# Minibinder variants against a RelE/StbE family toxin

The target is a bacterial RelE/StbE family addiction module toxin.

Target sequence: MLIIESKRFTDELNSICDFIAKDSINRAIAFQQELKSKLDNIAFMPYLNRKSIKFNDENIRDFIFKGYVIPYLIDDDKIVILGIYKRNLWNK

Starting binder: MSEKEKKEKKKIKNLASGLKRILLLVVPEEKKKELDKRIKKVRSVEDLIEVINWAKDLGVLDPGKPEAQWPIQQIKWLLKYVRFMLQ

Backbone model:
Amino acid sequence: MLIIESKRFTDELNSICDFIAKDSINRAIAFQQELKSKLDNIAFMPYLNRKSIKFNDENIRDFIFKGYVIPYLIDDDKIVILGIYKRNLWNK
Amino acid sequence: MSEKEKKEKKKIKNLASGLKRILLLVVPEEKKKELDKRIKKVRSVEDLIEVINWAKDLGVLDPGKPEAQWPIQQIKWLLKYVRFMLQ
Repeated sequence: MLIIESKRFTDELNSICDFIAKDSINRAIAFQQELKSKLDNIAFMPYLNRKSIKFNDENIRDFIFKGYVIPYLIDDDKIVILGIYKRNLWNK
Repeated sequence: MSEKEKKEKKKIKNLASGLKRILLLVVPEEKKKELDKRIKKVRSVEDLIEVINWAKDLGVLDPGKPEAQWPIQQIKWLLKYVRFMLQ
């Protein structure tokens, strides 16, 4: 199953990494690399994670990673990563 | 050495360590000792760019290869962060 990363996800991830890098560039890179590994596993069982609280749609799921919420859309033969946010910070 | 120069040297060392961590995902095993040697010699942003160019010459940072797409994104983020730090 193909994984597509939205522009919103990329922009939000970069902002999180900018914040982590104030403490440690290596921790920011490790965060990115561990996240990529976890996202690749979603393609194996895309419905395993719970239904998204924010979107209330059976095909939108929330993956939780280190206190961040990563909503994604399951669409036929692909998964679209919609964003990444810390709870109570993502609007819309 | 001034406080500014000490901070810049530490930042360059941290960037080199970060670049090594990214490149270890794509550099073949037989080239990993060469990578380590090049990283240890990094003293400037120019030296960082030379390590990136070396990896590009190896063909491991080809945007047409799926396994390179995240490492390329990480390097782009790292280079943007370098620009931020040097202001």

All structures and binding effects described here are computed, not measured.

## I22N + W77T

With I22N + W77T in place, the binder is predicted to bind far more loosely than the starting design. In the starting binder, I22 on helix 1 rests against target I29, while W77 on helix 4 lies across target N14, C17, A21 and A28 and hydrogen bonds to D18. The variant has no reliable pose, probably because small polar side chains cannot replace this packing, though the two effects cannot be separated. The starting design remains the parent, the best so far and the base for further mutations.

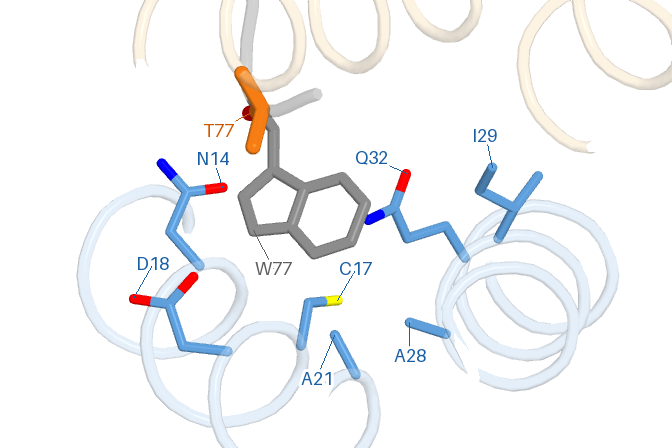
W77T laid onto the parent's pose, with the old side chain gray, the new one orange and target residues including N14, C17, D18 and A21 blue. Dashes in these pictures mark polar contacts in a single prediction; the text counts only contacts that most of the models share.

## R21M + F84K

This design tries R21M + F84K, and modeled binding rises. On helix 1, M21 keeps the arginine's contact with target I29 and its backbone hydrogen bond to Q33, and adds packing against target N26 and A30. On helix 4, F84 has no stable partner, whereas K84 forms a salt bridge with target D18. Binder W77 also gains contact with target I29. Either the wider packing or the charge pair could explain the gain, and both mutations carry forward.

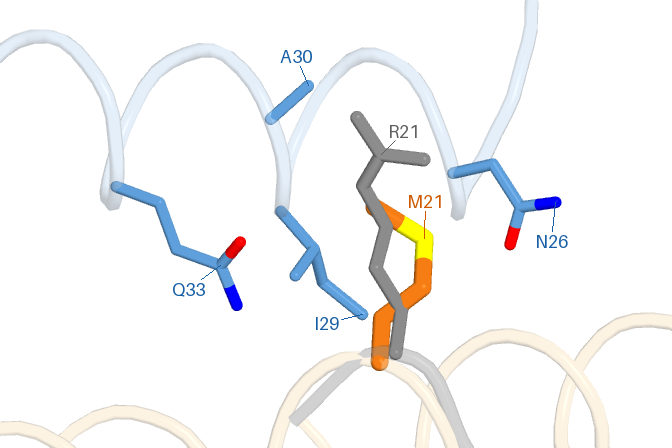
R21M with target N26, I29, A30 and Q33.

## Q73G + W77H

Modeled here is Q73G + W77H, which appears to impair binding severely. In the parent, Q73 on helix 4 hydrogen bonds to target E5, and binder W77 covers a largely nonpolar patch. The variant cannot be placed with confidence. Glycine removes a side chain and tends to destabilize helices, while histidine is smaller and more polar than tryptophan, so both may contribute. The parent stays.

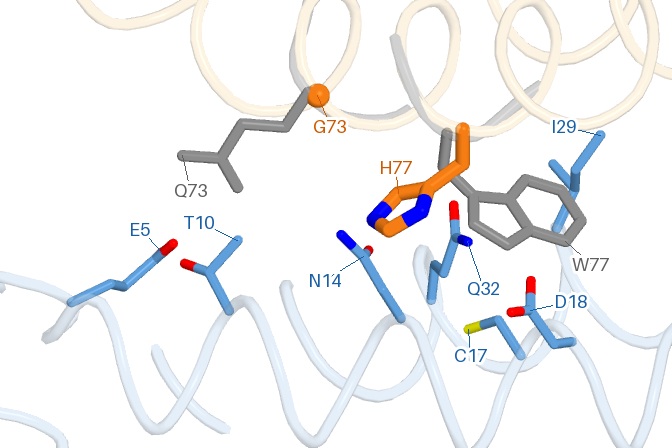
Q73G + W77H laid onto the parent's pose, near target E5, N14, C17 and D18.

## L25F

The predicted verdict on L25F is inconsequential. Leucine and phenylalanine at this helix 1 position both lean on target Q33, and the larger ring finds no additional partner. The parent keeps L25.

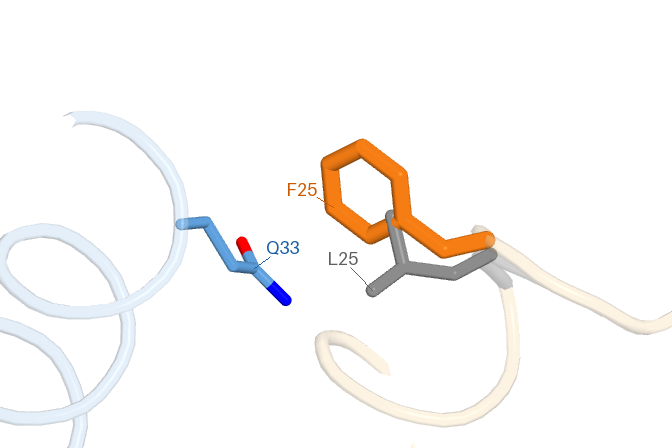
L25F beside target Q33.

## I22L + Q74H

As for I22L + Q74H, the binder is expected to bind far more loosely than the parent. Binder I22 normally touches target I29, and Q74 on helix 4 both packs against and hydrogen bonds to target Q32. No dependable pose emerges for the variant. A rigid histidine ring may miss glutamine's hydrogen bond geometry, and leucine's different branching may also fit poorly. Neither mutation is kept.

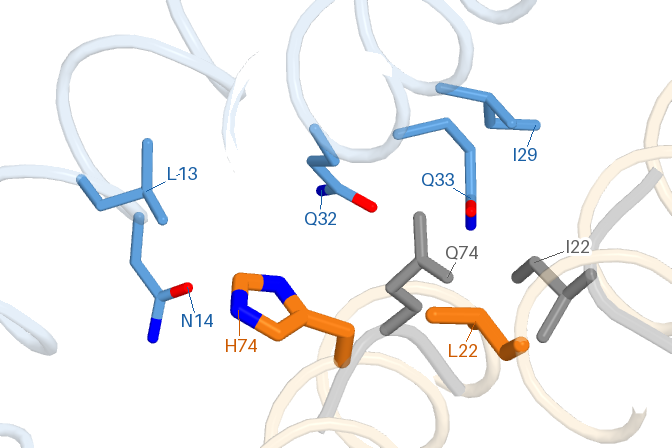
I22L + Q74H with target residues including I29, Q32 and Q33.

## L15I + I22M

Once L15I + I22M is introduced, predicted binding is looser. Binder L15 sits against target I25, which I15 only grazes, and M22 loses the steady contact that I22 makes with target I29. Binder S17, G18 and M21 all let go of target N26, suggesting that helix 1 shifts. New contacts from binder N14 to target N26 and from binder W77 to target I25 apparently do not compensate. The parent is unchanged.

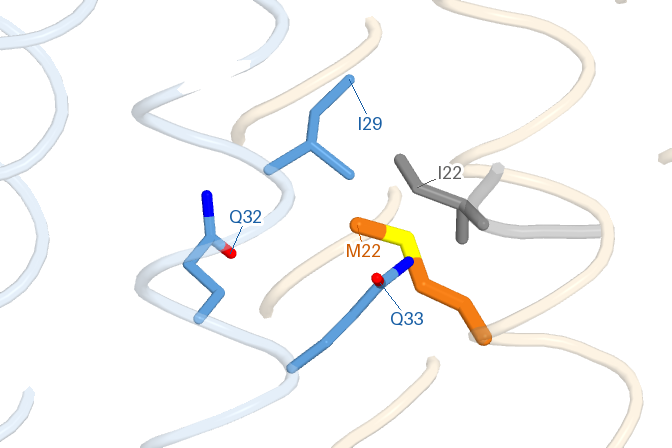
I22M with target I29, Q32 and Q33.

## S17W + W77H

With S17W + W77H, binding drops sharply, per the model. The parent's small S17 on helix 1 hydrogen bonds to target N26, and a tryptophan there may crowd the site. Histidine at binder position 77 again offers less nonpolar surface. Without a trustworthy pose, both explanations are tentative. The parent is retained.

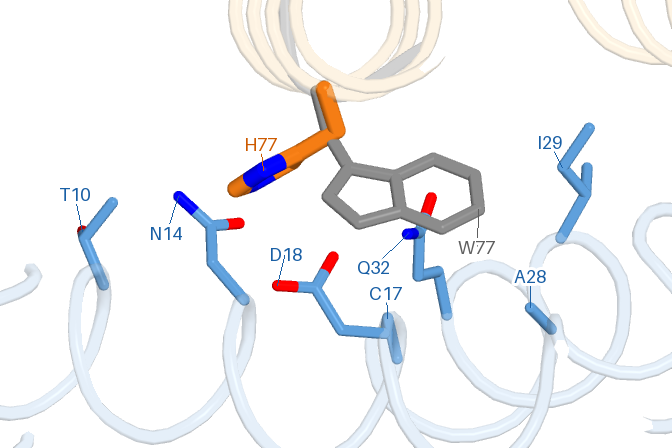
W77H laid onto the parent's pose, near target N14, C17, D18 and A28.

## L15M + Q73K

The design modeled here, L15M + Q73K, appears to enhance binding. Binder M15 packs against target I25 as leucine does, while K73 turns a hydrogen bond with target E5 into a salt bridge. Pairing opposite charges is a plausible source of the gain, although neither mutation is tested alone. This design becomes the parent.

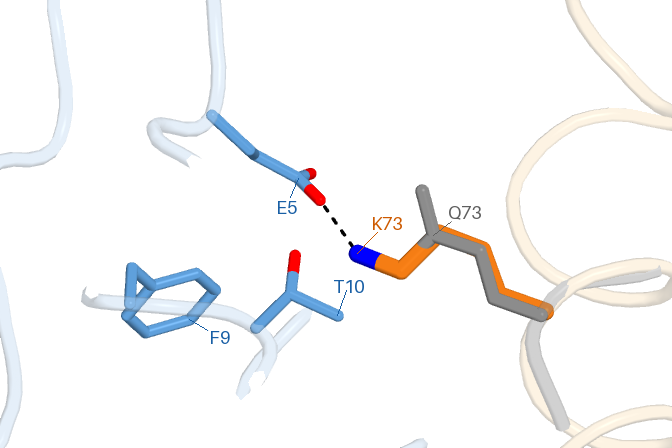
Q73K with target E5, F9 and T10.

## K11L

K11L is computed to be beneficial. K11 on helix 1 has no lasting target contact, and L11 just brushes target I25. Elsewhere, binder W70 gains a hydrogen bond to target E5 but loses its contact with target F9 and its bond to the target Q32 backbone. Leucine may be a better neighbor than lysine for nonpolar I25, but so light a contact does not fully explain the result. K11L carries forward.

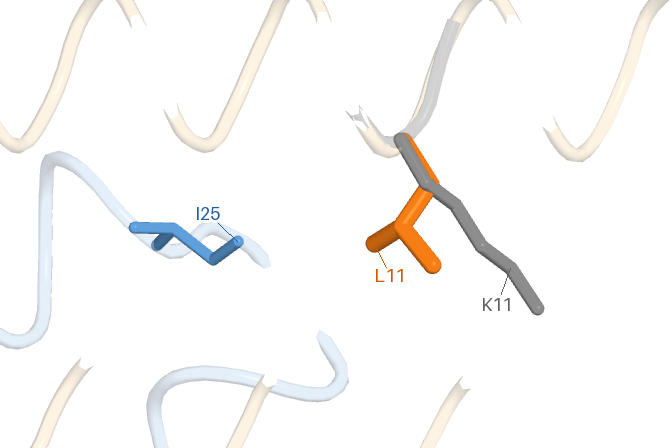
K11L beside target I25.

## M15A + W70F

For M15A + W70F, the prediction is tighter binding than the parent. Binder M15 by now only skims target I25, and A15 does the same. On helix 4, W70 contacts target E5, L13, Q32, L35 and K36, whereas the smaller F70 settles against Q32, Q33 and K36 and gives up the hydrogen bond to E5.

Binder Q74 gains packing and a hydrogen bond with target Q33, and binder Y81 gains a bond to the backbone of target K22. Helix 4 may therefore seat better, through either mutation or both. The pair joins the parent.

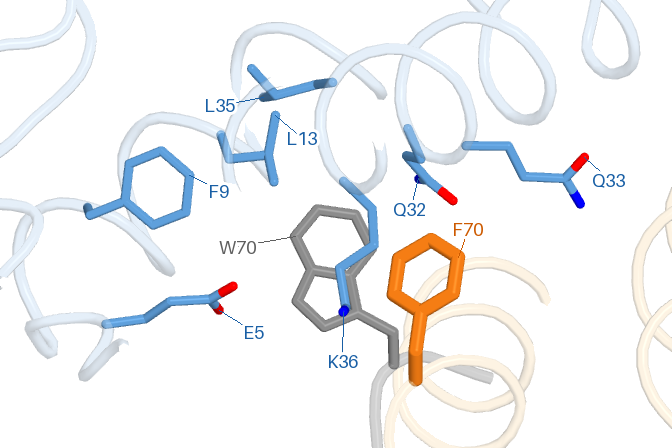
W70F with target residues including E5, Q32, Q33 and K36.

## M21W + Y81E

Once it carries M21W + Y81E, the binder is predicted to hold the target far more loosely. The parent's Y81 lies against target D18, A21 and I25 and hydrogen bonds to the backbones of A21 and K22. Glutamate removes that ring and may be repelled by target D18, while tryptophan may be too bulky where binder M21 meets target N26, I29 and A30. There is no reliable pose to distinguish these causes. The parent stays.

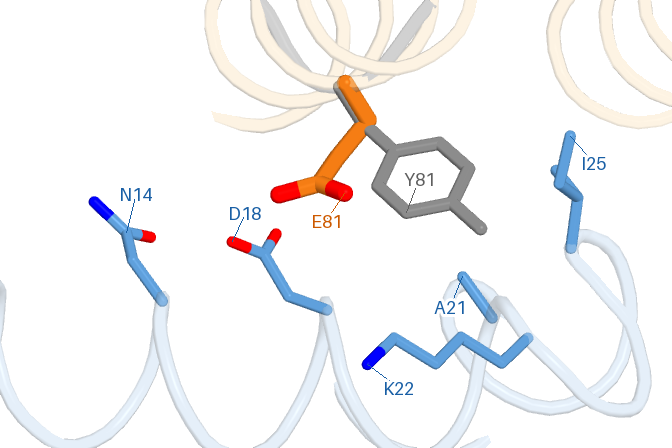
Y81E laid onto the parent's pose, near target D18, A21, K22 and I25.

## F70L + W77L

This design tries F70L + W77L, and modeled binding falls steeply. It removes two aromatic side chains from helix 4, one facing target Q32, Q33 and K36 and the other the patch around target C17 and A21. The variant's placement is uncertain. Leucine is hydrophobic but has neither a broad flat face nor a side-chain donor for target D18, so hydrophobicity alone seems insufficient. Both mutations are dropped.

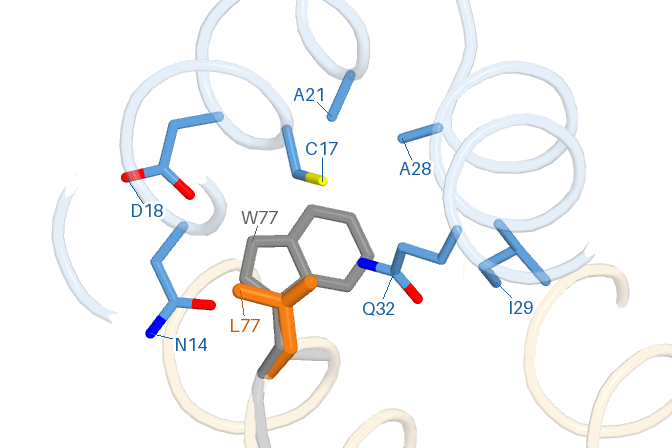
W77L laid onto the parent's pose, near target C17, D18, A21 and A28.

## L25Q + R83K

In the model, L25Q + R83K appears to leave binding about the same. Binder Q25 contacts target Q33 as leucine does, and position 83 on helix 4 has no steady partner with either side chain. Binder Q74 loses its contacts with target Q33 and the I29 backbone, and the contacts do not explain why this has no clear cost. The parent is unchanged.

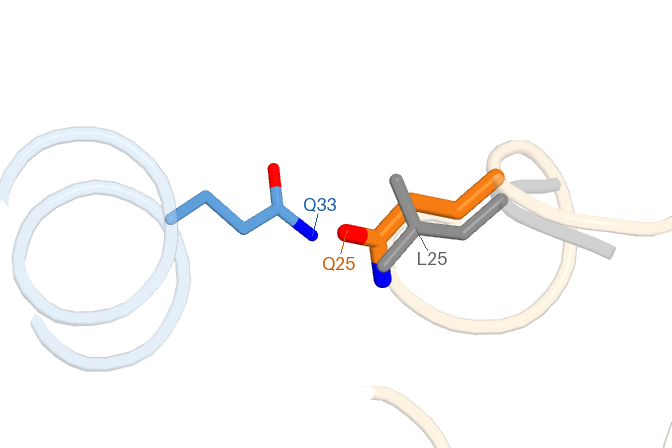
L25Q beside target Q33.

## G18Y + Q74H

The computed verdict on G18Y + Q74H is strongly detrimental. The parent's G18 comes close enough for a backbone hydrogen bond to target N26, which probably leaves little room for tyrosine. Binder Q74 bonds to target Q32, Q33 and the I29 backbone, a network histidine is unlikely to reproduce. The variant finds no convincing pose, and the parent stays.

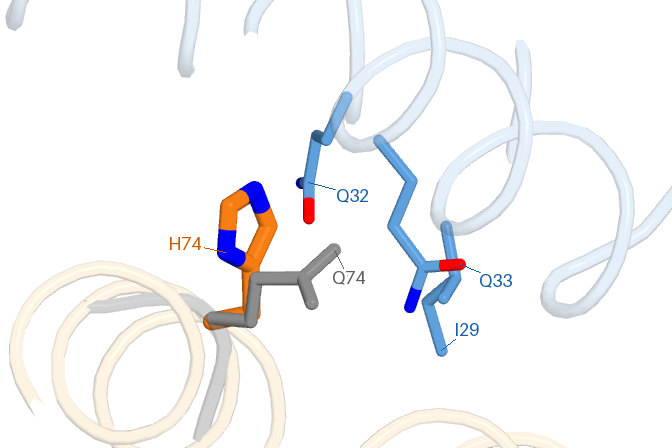
Q74H laid onto the parent's pose, with target I29, Q32 and Q33.

## N14L + Q74H

As for N14L + Q74H, predicted binding is far looser than the parent's. Binder N14 on helix 1 makes only glancing contact with target I25 and N26. Like the other designs containing Q74H, this one cannot be placed reliably. That points to the histidine, although it always comes with another mutation. Neither change is kept.

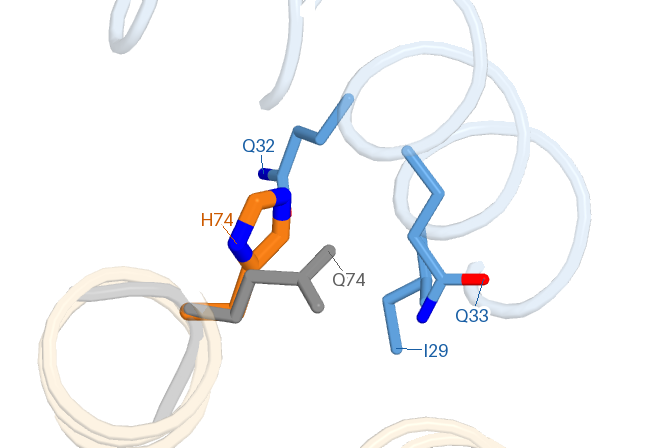
Q74H overlaid on the parent's pose beside target I29, Q32 and Q33.

## N14V + W77F

With N14V + W77F in place, the binder is expected to bind more loosely. Binder V14 stays marginal to target I25 and N26. F77 keeps target C17, A28 and I29 and adds I25 and Q32, but loses target N14, A21 and the hydrogen bond to D18. Binder Q74 stops packing against target Q32, and binder Y81 loses target D18 and the K22 backbone. A phenyl ring seems to preserve a pose while replacing only part of what tryptophan does. The parent stays.

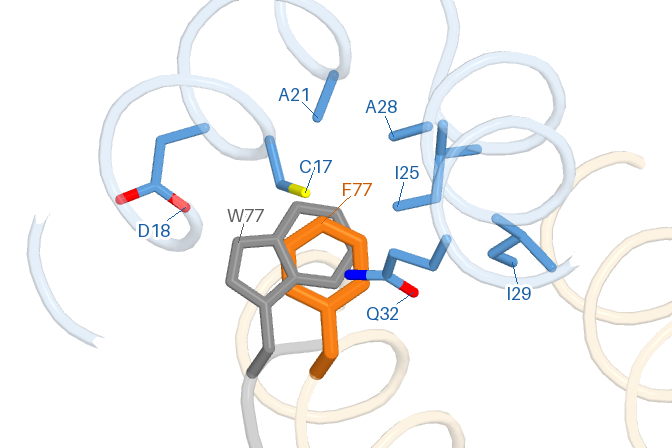
W77F with target residues including C17, D18, A21, I25 and A28.

## Final design: K11L + L15A + R21M + W70F + Q73K + F84K

The best design is the parent produced by M15A + W70F. It is predicted to bind far better than the start, and its interface is modeled with confidence.

Final binder: MSEKEKKEKKLIKNAASGLKMILLLVVPEEKKKELDKRIKKVRSVEDLIEVINWAKDLGVLDPGKPEAQFPIKQIKWLLKYVRKMLQ

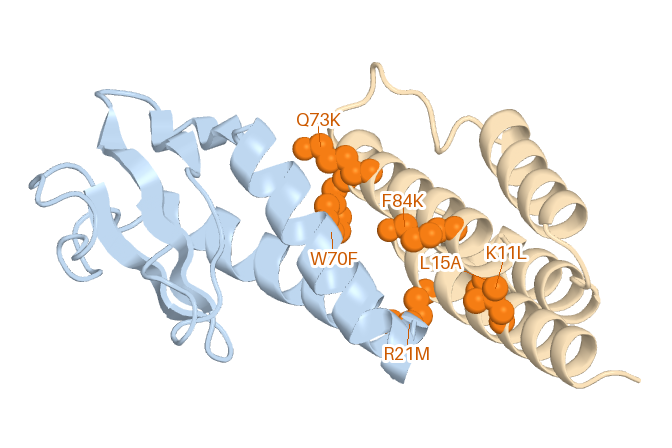
The final complex, with the target pale blue, the binder pale orange and side chains that differ from the start as orange spheres.

## What the target wants from a binder

On binder helix 4, the predictions favor tryptophan at 77, which covers the patch around target C17, A21 and A28 while bonding to D18. They also favor glutamine at 74 for target Q32, tyrosine at 81 for target A21 and I25, and phenylalanine at 70 for target Q32, Q33 and K36. Lysines at 73 and 84 complement the target's acidic E5 and D18.

On helix 1, they favor small S17 and G18 next to target N26, with nonpolar M21 and I22 against target I29. Leucine is preferred to lysine at 11, alanine suffices at 15, and positions 25 and 83 tolerate the substitutions tried.

The predictions argue against shrinking binder W77, replacing I22, or introducing histidine at 74, glycine at 73, an acid at 81 or large rings at 17, 18 and 21. These warnings all come from paired mutations, so the firmest are those that recur, at positions 77 and 74.